User: The target is the KH domain of human Ankyrin repeat and KH domain-containing protein 1: RRSKKLSVPASVVSRIMGRGGCNITAIQDVTGAHIDVDKQKDKNGERMITIRGGTESTRYAVQLI

The starting antibody Fv, numbered sequentially along each chain (H: heavy, L: light, target residues unprefixed): VH: QVQLVQSGAEVKKPGASVKVSCKASGYTLRYQSIHWVRQAPGQGLEWMGWIVLDVDLSNFAQIFQGRVTLTRDTSISTAYMDLNRLKSDDTAVYYCARQVRINRREPSVGMDVWGAGTTVTVSS VL: DIQMTQSPSSLSASVGDRVTITCQASQDIDGFLNWYQQQPGKAPKLLIYDASRLHTGVPSRFSGSGSGTDFTFTISSLQPEDIGTYYCQQQDDGYTFGGGTKLEIK

Co-folded model of the target and the binder:
Amino acid sequence: RRSKKLSVPASVVSRIMGRGGCNITAIQDVTGAHIDVDKQKDKNGERMITIRGGTESTRYAVQLI
Amino acid sequence: QVQLVQSGAEVKKPGASVKVSCKASGYTLRYQSIHWVRQAPGQGLEWMGWIVLDVDLSNFAQIFQGRVTLTRDTSISTAYMDLNRLKSDDTAVYYCARQVRINRREPSVGMDVWGAGTTVTVSS
Amino acid sequence: DIQMTQSPSSLSASVGDRVTITCQASQDIDGFLNWYQQQPGKAPKLLIYDASRLHTGVPSRFSGSGSGTDFTFTISSLQPEDIGTYYCQQQDDGYTFGGGTKLEIK
Repeated sequence: RRSKKLSVPASVVSRIMGRGGCNITAIQDVTGAHIDVDKQKDKNGERMITIRGGTESTRYAVQLI
Repeated sequence: QVQLVQSGAEVKKPGASVKVSCKASGYTLRYQSIHWVRQAPGQGLEWMGWIVLDVDLSNFAQIFQGRVTLTRDTSISTAYMDLNRLKSDDTAVYYCARQVRINRREPSVGMDVWGAGTTVTVSS
Repeated sequence: DIQMTQSPSSLSASVGDRVTITCQASQDIDGFLNWYQQQPGKAPKLLIYDASRLHTGVPSRFSGSGSGTDFTFTISSLQPEDIGTYYCQQQDDGYTFGGGTKLEIK
């Protein structure tokens, strides 16, 4: 299934998620993409974000993040 | 449960513009998109673009870039399609169609609710 | 824009026949493909989404398969009410329709 992956600093994850996940939920609802944020940091202190959906949906989701 | 009600038929001259409305009634989810699809007499379906009712986010087919404007009035759950610089080959039935964009765990459904269509005739 | 090539453009079949329609995308669209039916004088109706998922209320004689660029739509046993034009439509990048397949009962 088509997906895109992003690595982001763990320090910005709370901004991407928003209070109670409200920001990431809105991005999913607007774009139709599904967004999953790994709970664990990698060896560089970054967290992986996986975005699933069609090309158009994932493009808009990346832009809104 | 959801219905799309479109504005009535239009007759236009070349060079004019037309504005077709599409009102959504019934229970609607946030961030639904309204697509515009046209069909010339005896021809197939041609996707024109989409707009999200709740926010000003839209996209268009390349062939319509610069000629089509999609707008909405969220307070009355209505989407609008403006097509300018009309030509005779713009004569078609113009449909609006709803797509639910929320895709938490399921694949996105296609255009599952359609308006009855608005006939636009462009003649000199 | 992604081009969708649909075959055949028209076909005539008898009640009870198995009908097969194909659709080819100009690039990989994964499984982001829908099928619609349009009966004469009516708006289109969604039959299948995500290449193979049957939309609510659609009879089980309709089916779809494929991924990538090649897709197939099948009516297992043609009924008189299935007359109309069938369209594939990609929704990977944009929402391009195929040229349609006009189905007639002979």

All structures and outcomes here are computed predictions rather than measurements.

Is the design with L:D92S and L:D93T a poorer binder than the reference, our starting antibody?

Expert: Yes, it is predicted to be far poorer. L:D92 forms a salt bridge with R2 and hydrogen bonds with T55 and the E56 backbone, while L:D93 pairs with R59. The variant cannot be placed reliably, plausibly because neutral side chains no longer complement those arginines.

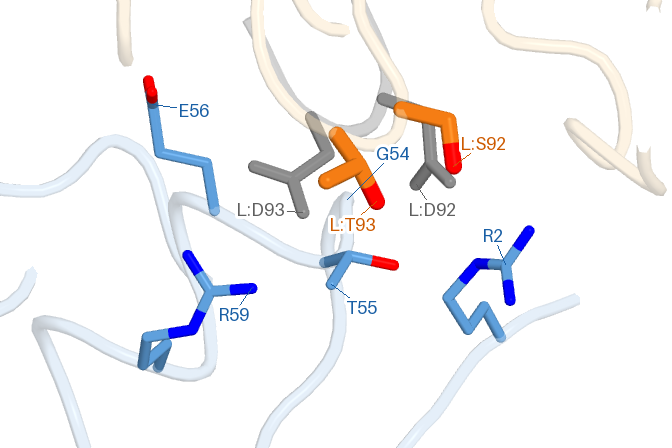
L:D92S and L:D93T overlaid near R2, T55 and R59, with old side chains gray, new ones orange and target residues blue. Dashes in these pictures mark polar contacts in a single prediction; the text follows the consensus of the predictions, so the two can differ.

User: What happens to binding with H:Y31H and H:R104K?

Expert: Predicted binding gets much weaker. H:Y31 in CDR-H1 rests against D29 and V30; H:R104 in CDR-H3 pairs with D29 and bonds to H34 through its backbone. No dependable complex emerges, so neither edit can be singled out.

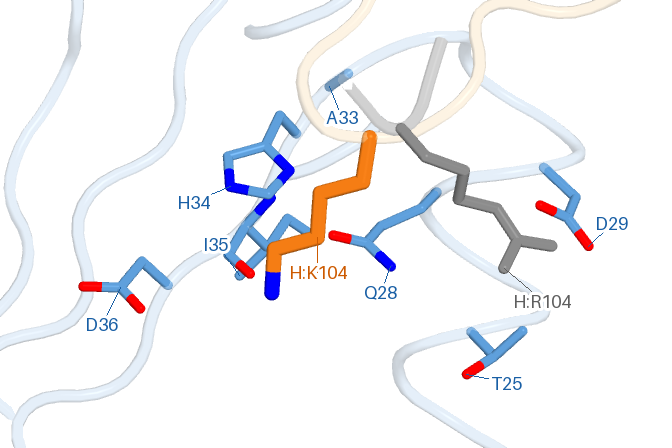
H:R104K overlaid near D29 and H34.

User: How would you characterise the impact of H:S33V on the bound state?

Expert: The modelled bound state is stabilised, making this design the reference. Neither serine nor valine holds a steady target contact at this CDR-H1 position, but H:R101 gains contact with T31 and a salt bridge to E56. That suggests an indirect effect.

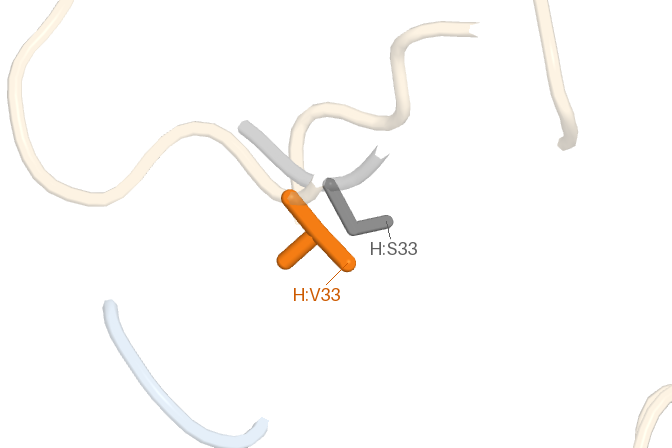
H:S33V, with no target residue close enough to draw.

User: Is the antibody a worse binder after H:N59S, H:N103S, L:F32I and L:Y95R?

Expert: Yes, it is predicted to bind far worse. H:S59 trades a hydrogen bond with E56 for one with Y60, and H:S103 loses the asparagine's contacts with G32, A33 and H34. Where L:F32 covers R1, G53 and G54, isoleucine only grazes G54, and L:D50 loses its salt bridge to R1. These losses apparently outweigh gains such as L:R95 pairing with E56.

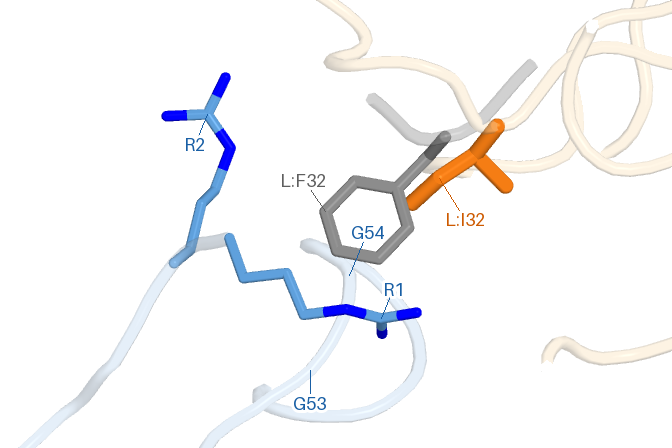
L:F32I beside R1, R2, G53 and G54.

User: Hypothetically, would H:L29S and H:M111L make binding worse or better?

Expert: Better, by prediction, and this becomes the reference. Neither position steadily contacts the target, before or after. Elsewhere, H:V33 and H:V52 settle against V30 and H:R101 against Q28, while packing lapses between H:Y31 and D29, H:W50 and E56, and H:V55 and V30. The edits may rearrange the heavy-chain loops from within.

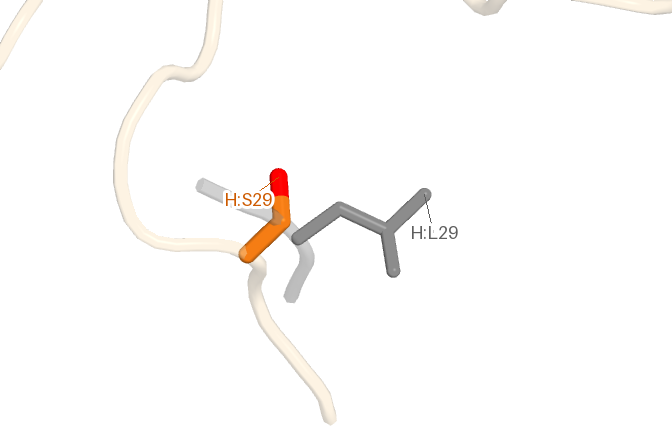
H:L29S in superposed designs, with no target residue close enough to draw.

User: What is the expected affinity change for H:V52Y, H:R105E, H:E106N and L:F32T?

Expert: A large expected decrease. In the reference, H:V52 touches V30, the H:R105 backbone and H:E106 side chain hold R52, and L:F32 lies over R2, G53 and G54. The variant's placement is uncertain. Crowding at V30, a lost salt bridge and the missing aromatic ring are all possible causes.

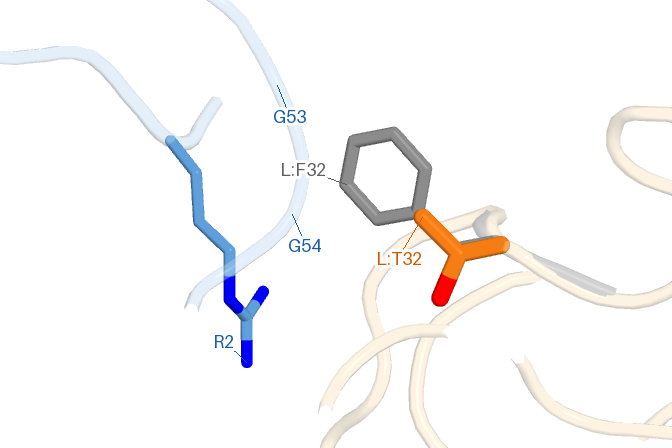
L:F32T overlaid near R2, G53 and G54.

User: Is the design with H:Y31F, H:L57Y, H:R105P and L:D93F a poorer binder than the reference?

Expert: Yes, far poorer in the prediction, and it docks differently. H:F31 keeps A26 and V30 and adds D29, but H:Y57 meets R15, N23, I27 and L64 instead of Y60. H:P105 loses the backbone bond to R52, and L:F93 loses the aspartate's contacts with T55 and R59. With the whole pose shifted, no single cause stands out.

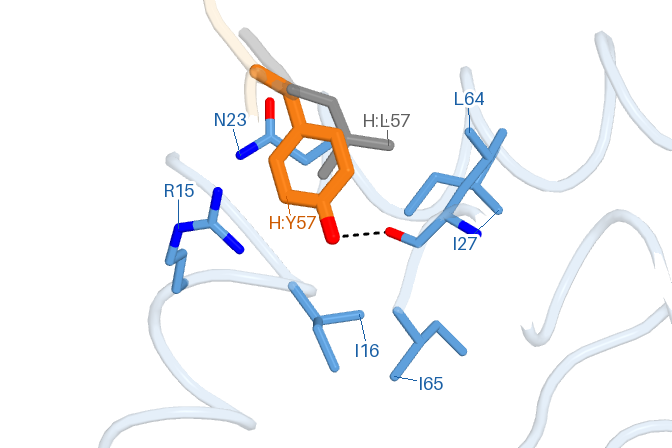
H:L57Y in superposed designs, near R15, N23, I27 and L64.

User: What happens to binding if we go with H:R101Y and L:D30G?

Expert: It is expected to get much weaker. H:R101 lies against Q28 and forms a salt bridge with D29, as L:D30 does with R2. The new contacts are unresolved, but removing complementary charges from both chains is a likely explanation.

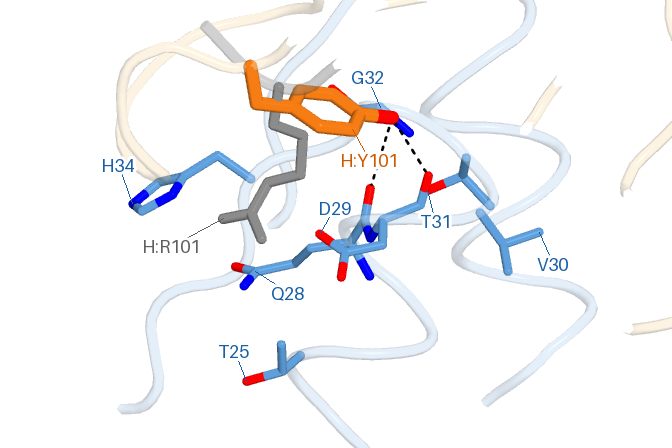
H:R101Y near Q28, D29 and V30.

User: How would you characterise the impact of L:G94P on the bound state?

Expert: The computed bound state is strongly destabilised. L:G94 in CDR-L3 makes a backbone hydrogen bond to E56, and the variant has no trustworthy pose. Proline lacks an amide hydrogen and restricts the backbone, which this particular design may be unable to accommodate.

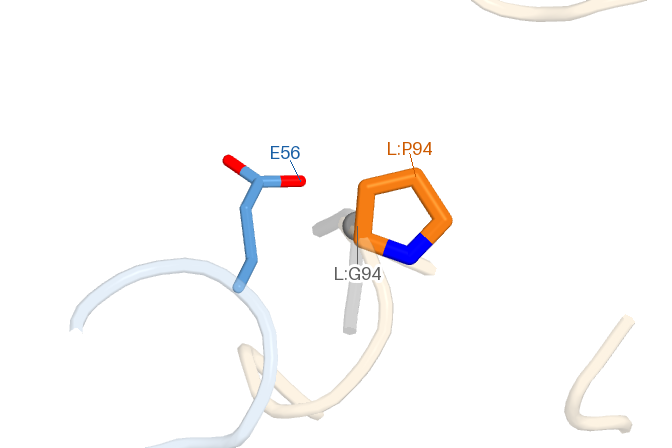
L:G94P overlaid beside E56.

User: Is the antibody a worse binder after H:L57I, H:R105N, H:S108G and L:D92G?

Expert: Yes, predicted binding is far worse. In the reference, H:L57 meets Y60, H:R105 bonds to R52, H:S108 skims G32, and L:D92 engages R2, T55 and E56. The variant's geometry is unreliable. Losing L:D92 is again a suspect, though neither design isolates it.

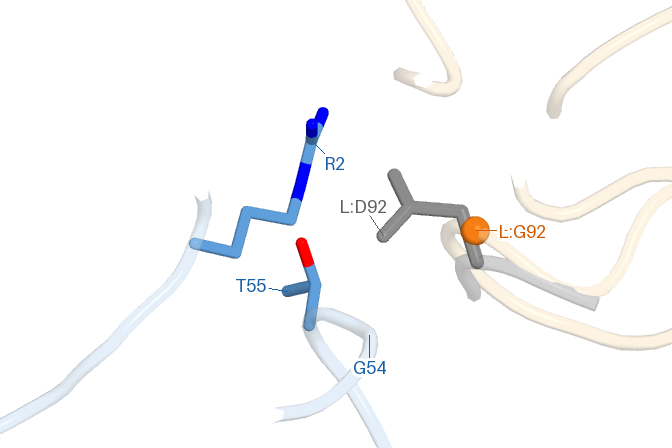
L:D92G overlaid near R2, G54 and T55.

User: Would H:Q99R, H:S108T, H:G110A and L:G94P make binding worse or better?

Expert: Better, the prediction says, so this design becomes the reference. H:Q99 only brushes D29 through G32, whereas the longer arginine hydrogen-bonds to the V30 backbone. H:T108 still skims G32, and H:A110, like the glycine, has no steady contact. L:P94 exchanges the backbone bond to E56 for packing against it. H:W50 also regains packing there, and L:D93 no longer sits close to E56's like charge. The proline that hurts alone is thus accommodated alongside these CDR-H3 edits, though their individual contributions are unknown.

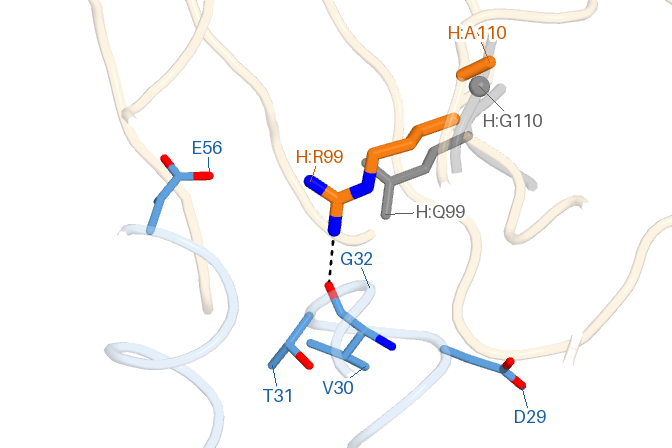
H:Q99R and H:G110A with D29, V30, T31, G32 and E56.

User: What is the expected affinity change for H:S58T?

Expert: None to speak of is predicted, so the reference stays. Serine and threonine both only graze Y60 from CDR-H2, apparently leaving the extra methyl little to do.

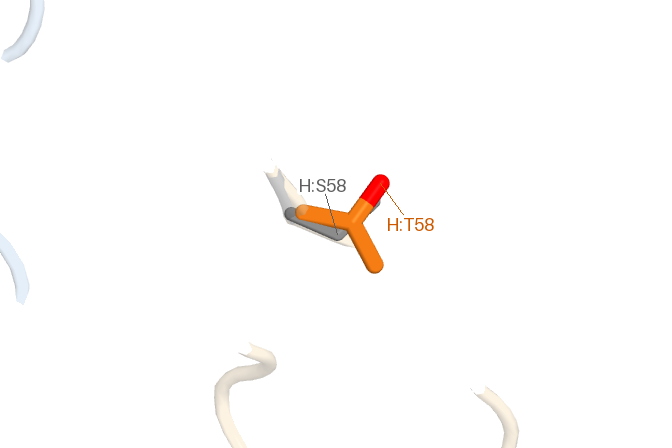
H:S58T, with no target residue close enough to draw.

User: Is the design with H:V55I and H:I102L a poorer binder than the reference?

Expert: No, it is modelled as equivalent, and the edits are not kept. The larger H:I55 makes fuller contact with V30, without evident benefit. Neither H:I102 nor its replacement steadily touches the target.

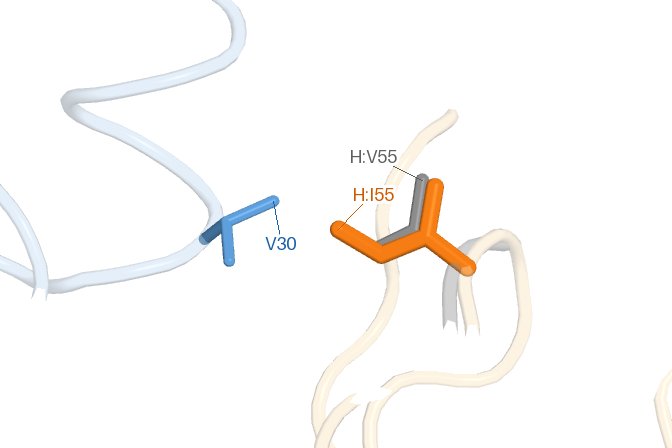
H:V55I beside V30.

User: What happens to binding with H:R104P?

Expert: Predicted binding is roughly unchanged, and the reference stands. The salt bridge to D29 disappears while the backbone bond to H34 survives. The charge seems dispensable here, perhaps because H:R101 also pairs with D29.

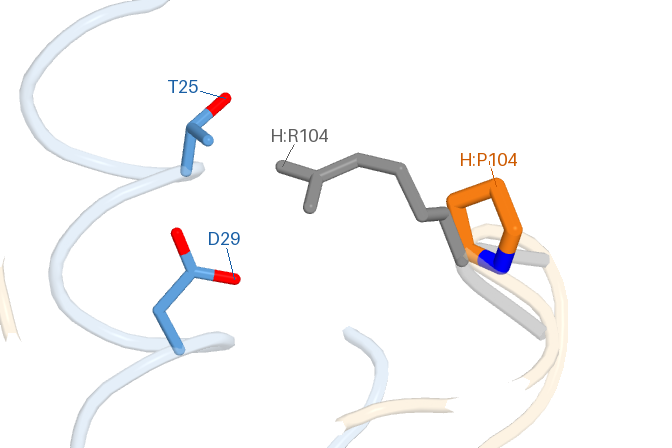
H:R104P near T25 and D29.

User: How would you characterise the impact of H:Q32L and L:H55Y on the bound state?

Expert: Its computed stability is essentially unaltered, so neither edit carries forward. These CDR-H1 and CDR-L2 positions lack steady target contacts before and after. H:R101 gains a hydrogen bond to the Q28 backbone, to no clear advantage.

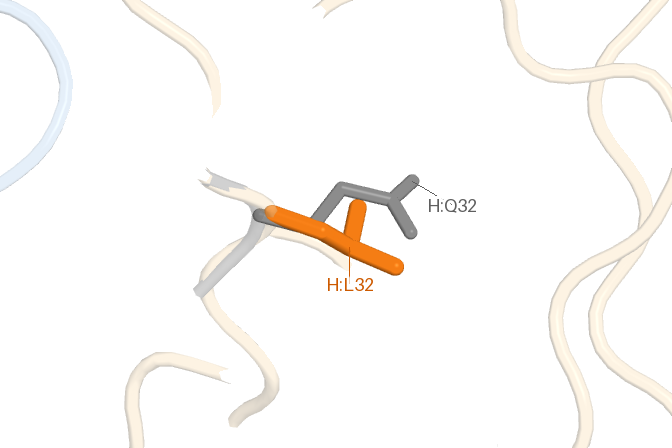
H:Q32L, with no target residue close enough to draw.

User: Which design is best overall, and what does this target want?

Expert: The best carries H:L29S, H:S33V, H:Q99R, H:S108T, H:G110A, H:M111L and L:G94P, and is predicted to bind far better than the start.

Its sequence: VH: QVQLVQSGAEVKKPGASVKVSCKASGYTSRYQVIHWVRQAPGQGLEWMGWIVLDVDLSNFAQIFQGRVTLTRDTSISTAYMDLNRLKSDDTAVYYCARRVRINRREPTVALDVWGAGTTVTVSS VL: DIQMTQSPSSLSASVGDRVTITCQASQDIDGFLNWYQQQPGKAPKLLIYDASRLHTGVPSRFSGSGSGTDFTFTISSLQPEDIGTYYCQQQDDPYTFGGGTKLEIK

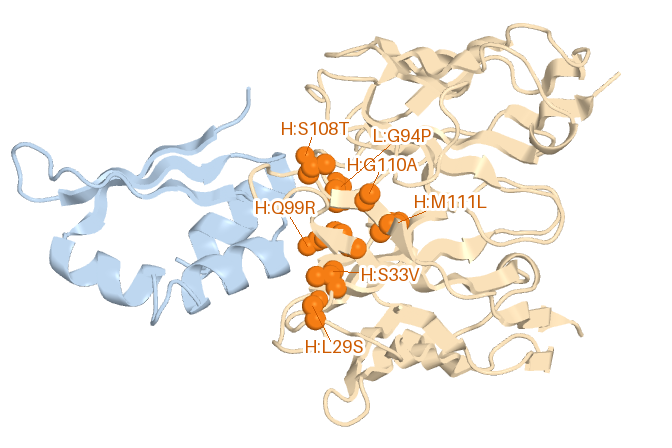
The final complex, with the target pale blue, the binder pale orange and changed side chains as orange spheres.

The predictions favor acidic side chains facing the target's arginines: L:D30 and L:D92 at R2, L:D93 at R59, and H:E106 at R52. Around D29 and V30 they favor arginines, with H:R101 supplying a salt bridge and H:R99 a hydrogen bond to the target backbone.

The confidently modelled final interface also features aromatic and nonpolar packing: L:F32 over G53 and G54, H:Y31 and H:V52 on V30, H:W50 and H:L57 on Y60, and H:P107 against H34 and R52. H:W50 and H:N59 offer hydrogen bonds to E56.

The predictions argue against neutralising those acids or shrinking L:F32, though that evidence comes from combined edits, and against L:G94P without its accompanying CDR-H3 edits. Conservative changes at H:V55 and H:S58 make little difference, whereas edits without direct contacts, such as H:S33V, can improve predicted binding, probably by positioning neighbouring residues.